Student: The target is an ATPase from Marinobacterium, possibly just one domain of it, and the binder is a 66-residue minibinder.

Target: MQIDTFRDIIHWTKAYHQQLSDSLKKSSDANRDEKARLLLDYLSEHEAKLARAVDAFEKSDNLKALNTWVMEYLDKKPIKSFAQIDAPFADLSAEEIIQRVEEEHRDIVELYKFLAGRAVATPAVDLLEELAALERHEAMRLSNASNMLGDI

Starting binder: GKKMSKKELIEKLKKDFEKYIDDLSPIVKSVAKHNGGDEALEIIAEAIIDQLYFLFIILYIALDRN

Backbone model:
Amino acid sequence: MQIDTFRDIIHWTKAYHQQLSDSLKKSSDANRDEKARLLLDYLSEHEAKLARAVDAFEKSDNLKALNTWVMEYLDKKPIKSFAQIDAPFADLSAEEIIQRVEEEHRDIVELYKFLAGRAVATPAVDLLEELAALERHEAMRLSNASNMLGDI
Amino acid sequence: GKKMSKKELIEKLKKDFEKYIDDLSPIVKSVAKHNGGDEALEIIAEAIIDQLYFLFIILYIALDRN
């Protein structure tokens, strides 16, 4: 995906969550631990829901803010793709799966925080902060779960 | 990690769920702001169900001594 506008970043983020969903599902089919499979199936469906939720931001009243754009971040910190790794969670424990998926969401938080700091228009800043809040909330859910499992 | 009783684990999960509900409003407010009121209620319900299922999975994993 070539990224030239803020709308392209939202489309990339949607595709990223869908790719993560697909990778989690493939890993679930390959993971031998029943508990890990249950978690992977949940996370796969949840990431697919996140992809749809991110898509809704494109249809917001702030569409003009989405068309104004600075691409500097992506030139310096290319966004990773996990599409090249077949079943990347297949050999991970439940805690490792949660920590790894948490890292993905934190990477997206950092992307949106960087973009918000460079955006000039107030509607663009507001939208980027909303997207960052969504991803940060997801990372915190996973961090809390990882901490609870580590305490046991 | 430090071992918790079943009762202690349940209370920790309840507190986590209560915190999730308290913190849900940033996402819900954002989605409701961009969608209609009835759609916002549906999104809230789905988020609550999703979180409850997640906590059930965590409880299941924890009780099976991972």

What is the site like?

Tutor: It is almost entirely helical, mixing hydrophobic target residues such as Leu38, Tyr42 and Met148 with polar ones such as His137 and Arg141. The binder lays two helices against it. Every structure and binding effect here comes from computation rather than measurement.

Student: What does the binder mutation Gly1→Ser do? The glycine only grazes target Gly150 and Ile152.

Tutor: Predicted binding is essentially unchanged. Serine finds no lasting contact, so this tip probably contributes little.

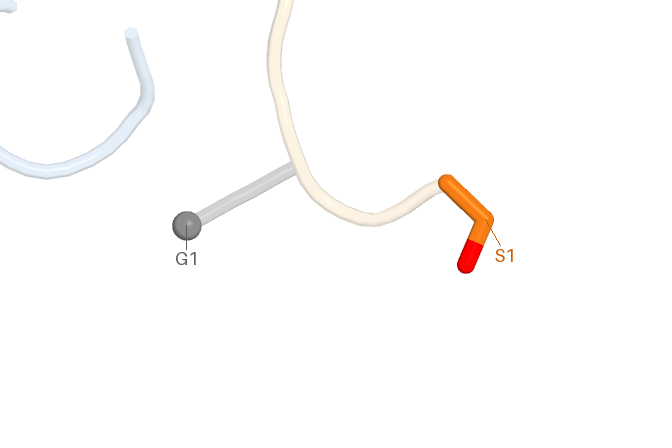
Gly1→Ser, with no target residue near enough to draw; close-ups show old side chains gray, new ones orange and target residues blue. These views use one predicted model apiece and draw its polar contacts as dashes; the discussion ignores those that don't recur across predictions.

Student: And Lys3→Arg, where the lysine brushes target Asp151 and Ile152?

Tutor: The design is about as good a predicted binder as the start. Arginine keeps the charge and only skims Asp151.

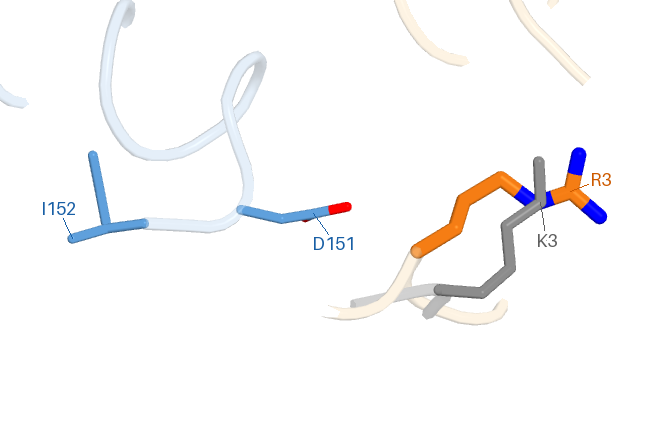
Lys3→Arg near target Asp151 and Ile152.

Student: Asp16 hydrogen-bonds to target Asn144 and rests against Met148. What about Asp16→Asn?

Tutor: Predicted binding holds steady. Asparagine keeps the Met148 contact without the hydrogen bond, suggesting that bond is dispensable here.

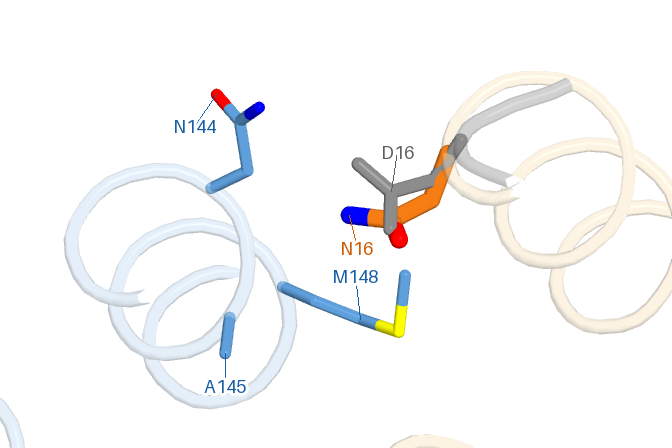
Asp16→Asn beside target Asn144, Ala145 and Met148.

Student: What if Gly1→Lys replaces that loosely touching glycine?

Tutor: There is no real change in predicted binding. Lysine merely brushes target Ile152, and the start remains the running best.

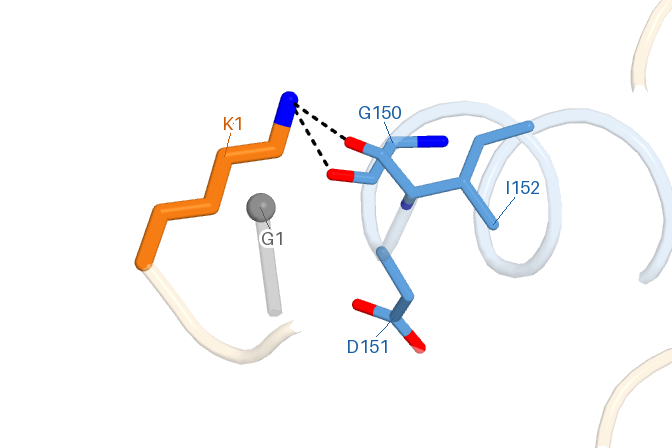
Gly1→Lys near target Gly150, Asp151 and Ile152.

Student: How does Asp23→Glu/Ala47→Leu/Leu55→Tyr fare? Asp23 grazes target His137, and the other two have no stable contact.

Tutor: It is a better predicted binder and becomes the running best. Leu47 reaches target His46 and Leu50, while Glu23 skims His137 and Met140, and Tyr55 stays off the target. Leucine's added hydrophobic contact is a plausible cause, but the three mutations aren't separated.

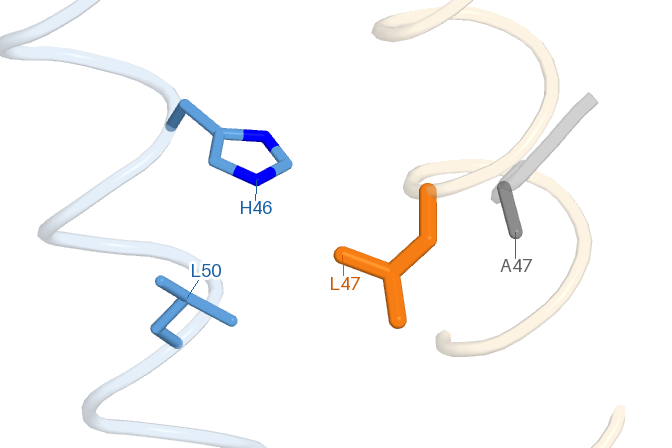
Ala47→Leu beside target His46 and Leu50.

Student: On that design, what about Lys3→Tyr/Met4→Trp/Ser30→Ile? Lys3 leans on target Ile152, Met4 touches Met148, Asp151 and Ile152, and Ser30 hydrogen-bonds to Glu130.

Tutor: Predicted binding is reduced. Tyr3 loses contact and Trp4 lets go of target Met148. Ile30 reaches Phe57 but cannot hydrogen-bond to Glu130, and any of these losses could matter.

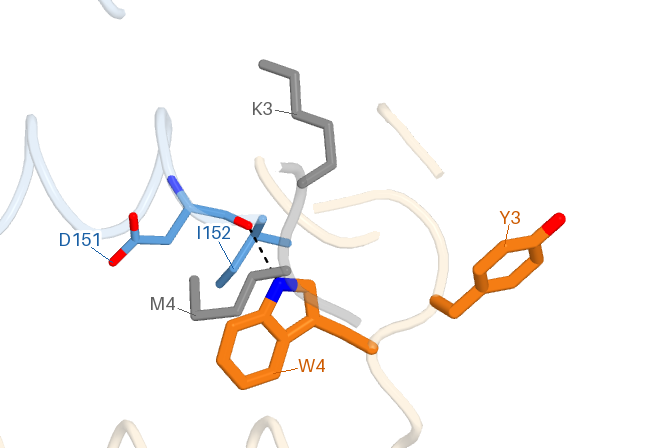
Met4→Trp and Lys3→Tyr near target Asp151 and Ile152.

Student: And Met4→Gln/Leu13→Val/Phe54→Gln? Met4 and Leu13 both contact target Met148, while Phe54 nestles among Tyr42, Ile98, Arg141, Leu142 and Ala145.

Tutor: This is a poorer predicted binder. Gln4 bonds to target Met148's backbone, and Val13 hardly reaches that residue. Gln54 hydrogen-bonds to Tyr42 and Arg141 but leaves Ile98 and Leu142. The new polar bonds probably don't repay the hydrophobic packing lost across the set.

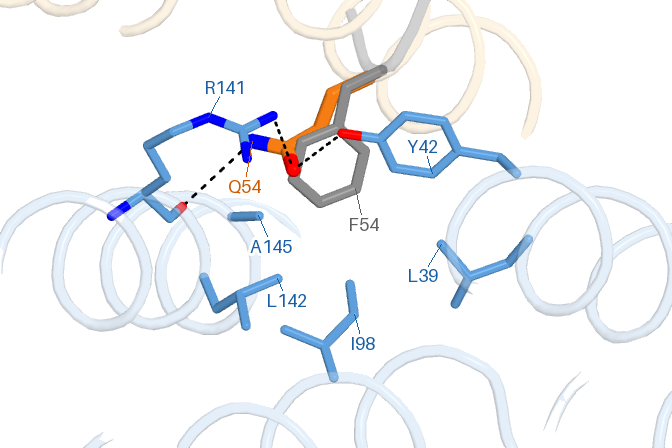
Phe54→Gln among target Leu39, Tyr42, Ile98, Arg141, Leu142 and Ala145.

Student: Gln51 hydrogen-bonds to target Arg141. What does Gln51→Glu do?

Tutor: It reduces predicted binding. Glutamate forms a salt bridge with Arg141 and a hydrogen bond to target His137, but sits close to Glu138. Repulsion between the two acids may outweigh the gains.

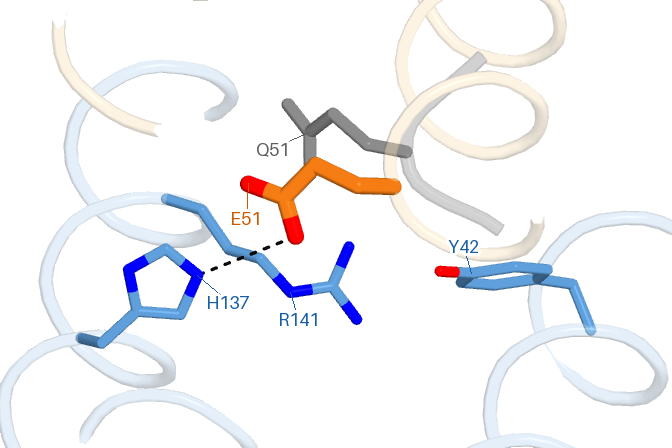
Gln51→Glu with target Tyr42, His137 and Arg141.

Student: And Gln51→Met, at that same contact with target Arg141?

Tutor: The result is a poorer predicted binder. Methionine lies against Arg141 without hydrogen-bonding, which suggests that packing alone cannot replace the amide.

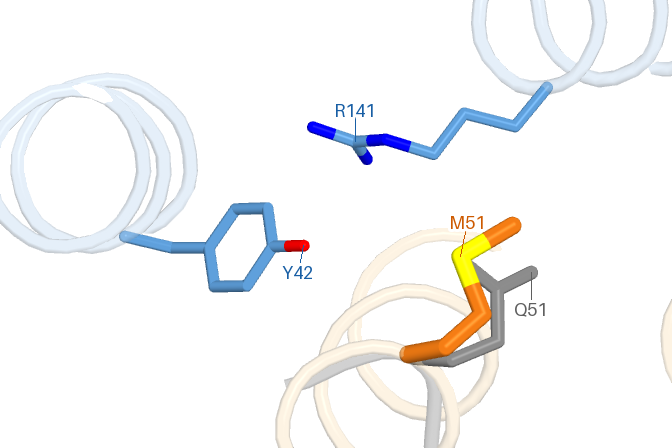
Gln51→Met with target Tyr42 and Arg141.

Student: Glu23 only skims target His137 and Met140. What happens with Glu23→Val?

Tutor: Predicted binding drops. Valine sits more firmly against His137, so the contacts don't explain it. Its branched side chain may suit the helix less well.

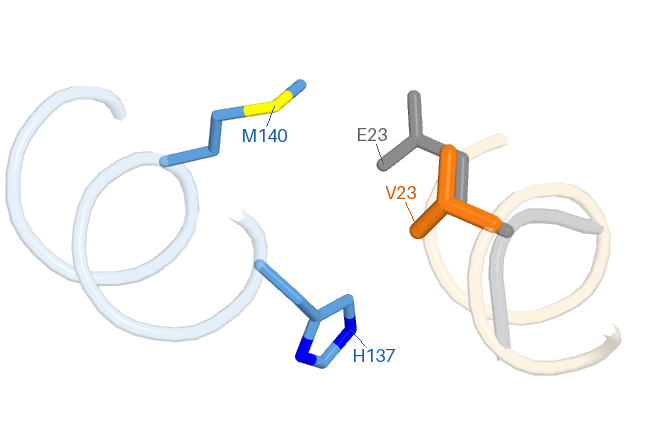
Glu23→Val near target His137 and Met140.

Student: What of Leu9→Tyr/Glu23→Arg/Glu46→Arg? Leu9 contacts target Met148 and Ile152, Glu23 grazes His137 and Met140, and Glu46 forms a salt bridge with Arg52.

Tutor: Binding is predicted to be reduced. Tyr9 keeps both partners and Arg23 rests on target Met140, but Arg46 makes no lasting contact. Reversing the charge opposite Arg52 is a likely contributor, though it isn't tested alone.

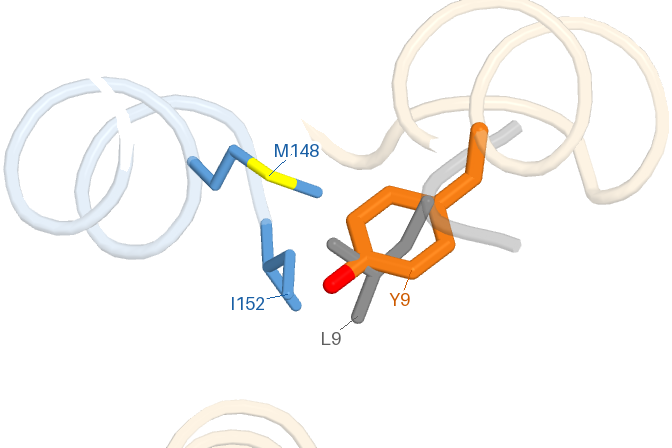
Leu9→Tyr beside target Met148 and Ile152.

Student: How about Gln51→Tyr, in place of the amide bonded to target Arg141?

Tutor: It makes a poorer predicted binder. Tyrosine, like methionine, touches Arg141 without a hydrogen bond. Together, the three replacements suggest a preference for an uncharged, hydrogen-bonding amide.

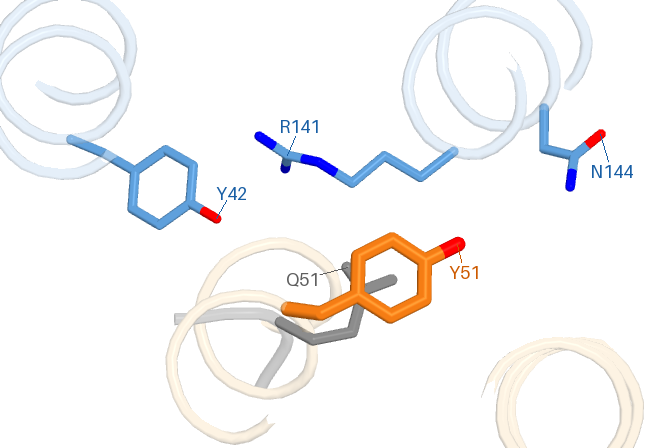
Gln51→Tyr with target Tyr42, Arg141 and Asn144.

Student: Binder Glu42 has no stable contact with the target. What does Glu42→Ser do?

Tutor: Predicted binding is greatly improved, and this becomes the running best. Serine has no stable contact either, so the effect seems indirect. Binder Glu39, Ala40 and Tyr20 gain contacts with target Ala56, Phe57 and Arg141, respectively, while contacts with Leu127 and Leu134 are lost. Perhaps the smaller, neutral residue lets the helix settle closer.

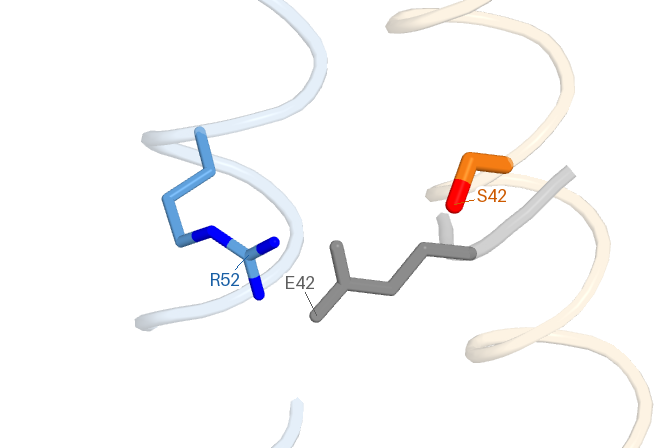
Glu42→Ser near target Arg52.

Student: Building on that, what about Gly37→Asn? The glycine just brushes target Ser60.

Tutor: It is a far poorer predicted binder. Asparagine makes no lasting contact, and binder Ala40 loses target Phe57. Glycine may allow a close approach or backbone shape that asparagine disturbs.

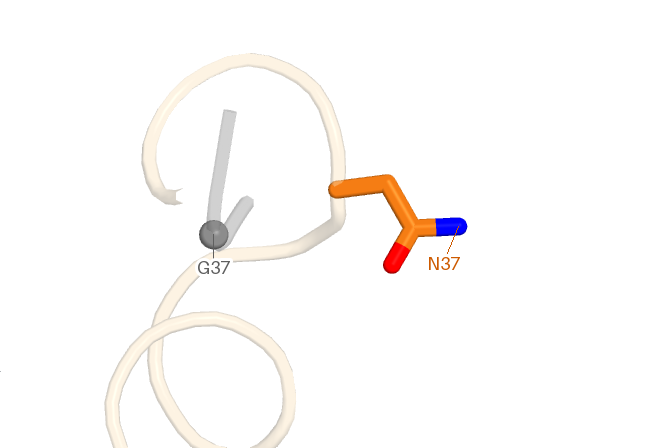
Gly37→Asn, with no target residue near enough to draw.

Student: And Leu13→Tyr/Ile27→Phe/Arg65→Phe? Leu13 touches target Met148, and Ile27 touches Phe57, Ala133 and His137. Arg65 pairs with Glu95, bonds to Leu149's backbone and contacts Ile152.

Tutor: Predicted binding is sharply reduced. Tyr13 keeps target Met148, but Phe27 trades its partners for Leu134, and Phe65 only grazes Lys35. Poor fit of the rings and the loss of arginine's polar bonds may both contribute.

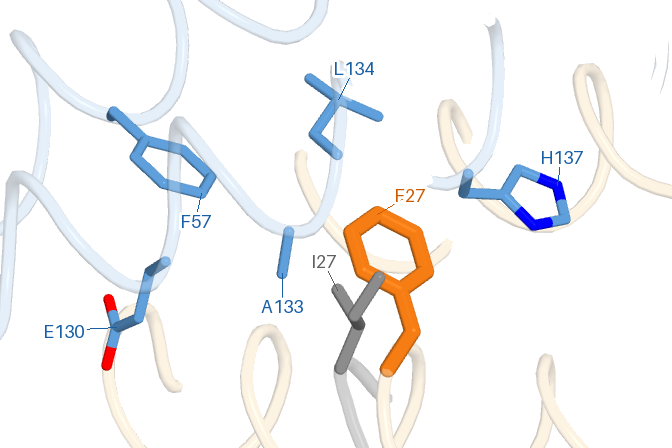
Ile27→Phe among target Phe57, Glu130, Ala133, Leu134 and His137.

Student: What about Asp16→Asn/Leu24→Val/Arg65→Asn? Asp16 engages target Asn144 and Met148, Leu24 touches His137, and Arg65 holds Glu95, Leu149 and Ile152.

Tutor: The design is a much poorer predicted binder. Asn16 touches target Asn144, and Val24 keeps His137. Asn65 bonds to Lys35 and retains Ile152, but loses Glu95 and Leu149. Since Asp16→Asn alone was neutral in the starting binder, suspicion falls on the other two, especially the lost arginine.

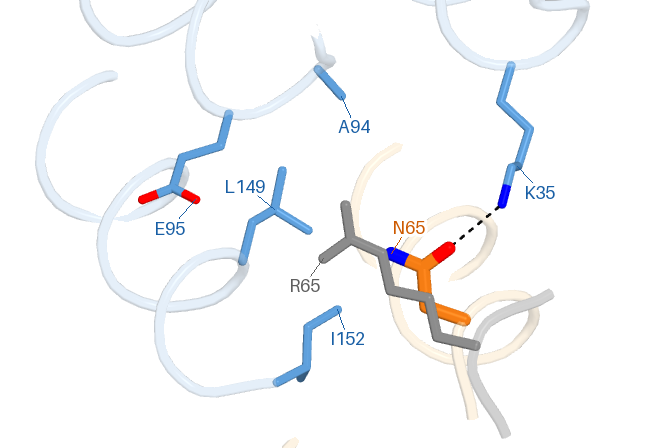
Arg65→Asn among target Lys35, Ala94, Glu95, Leu149 and Ile152.

Student: How does Leu9→Ile/Ala40→Pro/Asp50→Glu fare? Leu9 touches target Ile152, Ala40 lies against Ala56 and Phe57, and Asp50 engages Tyr42, His46 and Lys49.

Tutor: Predicted binding falls. Ile9 and Glu50 keep their partners, whereas Pro40 loses both. Proline tends to distort helices, making it the likeliest of the three causes.

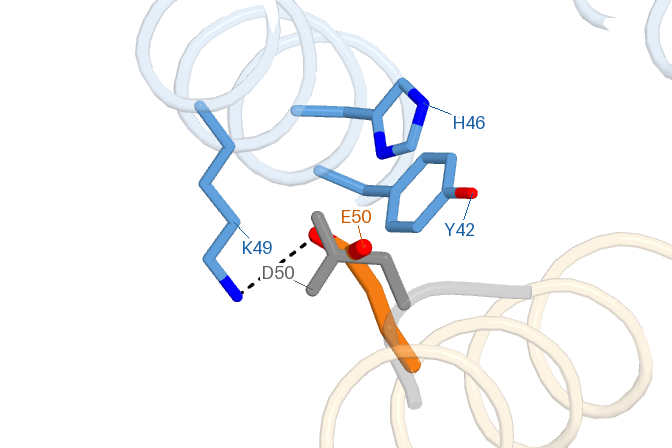
Asp50→Glu with target Tyr42, His46 and Lys49.

Student: And Tyr20→Asn/Ile58→Thr/Asp64→Asn? Tyr20 lies against target His137 and Arg141, Ile58 touches Ala145, and Asp64 forms a salt bridge with Lys35.

Tutor: Predicted binding is greatly reduced. Asn20 keeps only target His137, Thr58 skims Ala145 and Leu149, and Asn64 reaches Lys35 through a backbone hydrogen bond. Losing both packing and a charge pair probably adds up.

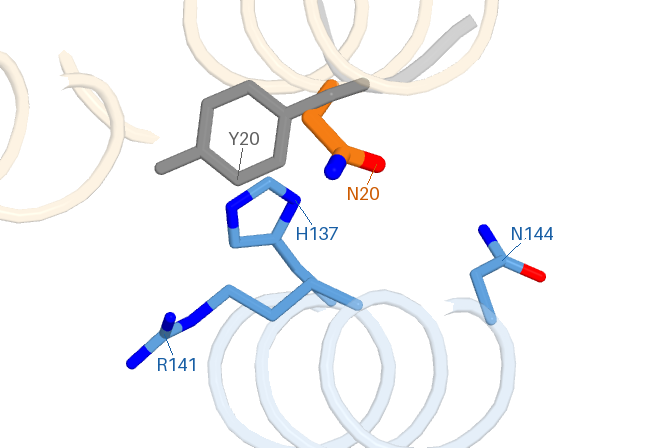
Tyr20→Asn near target His137, Arg141 and Asn144.

Student: Which design is best overall?

Tutor: The one carrying Asp23→Glu/Glu42→Ser/Ala47→Leu/Leu55→Tyr. It is a far better predicted binder than the start, with a confidently modelled interface.

Its sequence: GKKMSKKELIEKLKKDFEKYIDELSPIVKSVAKHNGGDEALSIIAELIIDQLYFYFIILYIALDRN

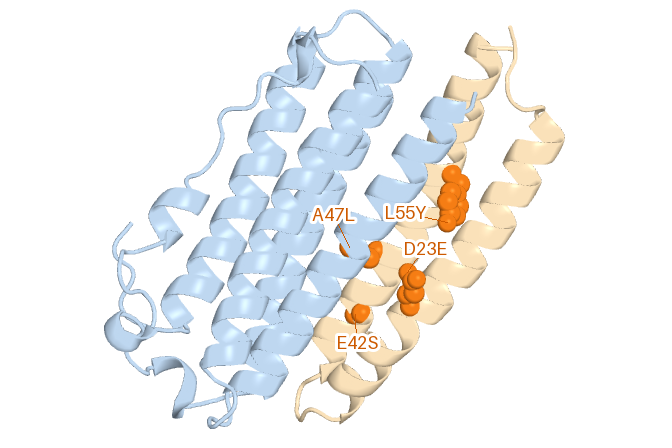
The final complex, with the target pale blue, the binder pale orange and side chains that differ from the start as orange spheres.

Student: So what does this target want from a binder?

Tutor: The predictions favor a hydrophobic center on the binder's second helix: aromatic Phe54 by target Tyr42, Ile98 and Leu142, Leu47 by His46 and Leu50, and Ile58 by Ala145. On the first helix, they favor aromatic Tyr20 and aliphatic Ile27 along target His137.

Around these, they favor matched charges, with binder Glu46 facing target Arg52, Asp50 facing Lys49, Asp64 facing Lys35, and Arg65 facing Glu95. Most of this evidence comes from combined mutations, so individual contributions are uncertain.

Single mutations give firmer guidance. The predictions favor glutamine at binder position 51 for target Arg141, glycine at 37, serine over glutamate at 42, and glutamate over valine at 23, while positions 1 and 3 tolerate the single swaps tried. They argue against an acid near target Glu138 and, more tentatively, against proline at binder position 40 or polar residues in the hydrophobic center.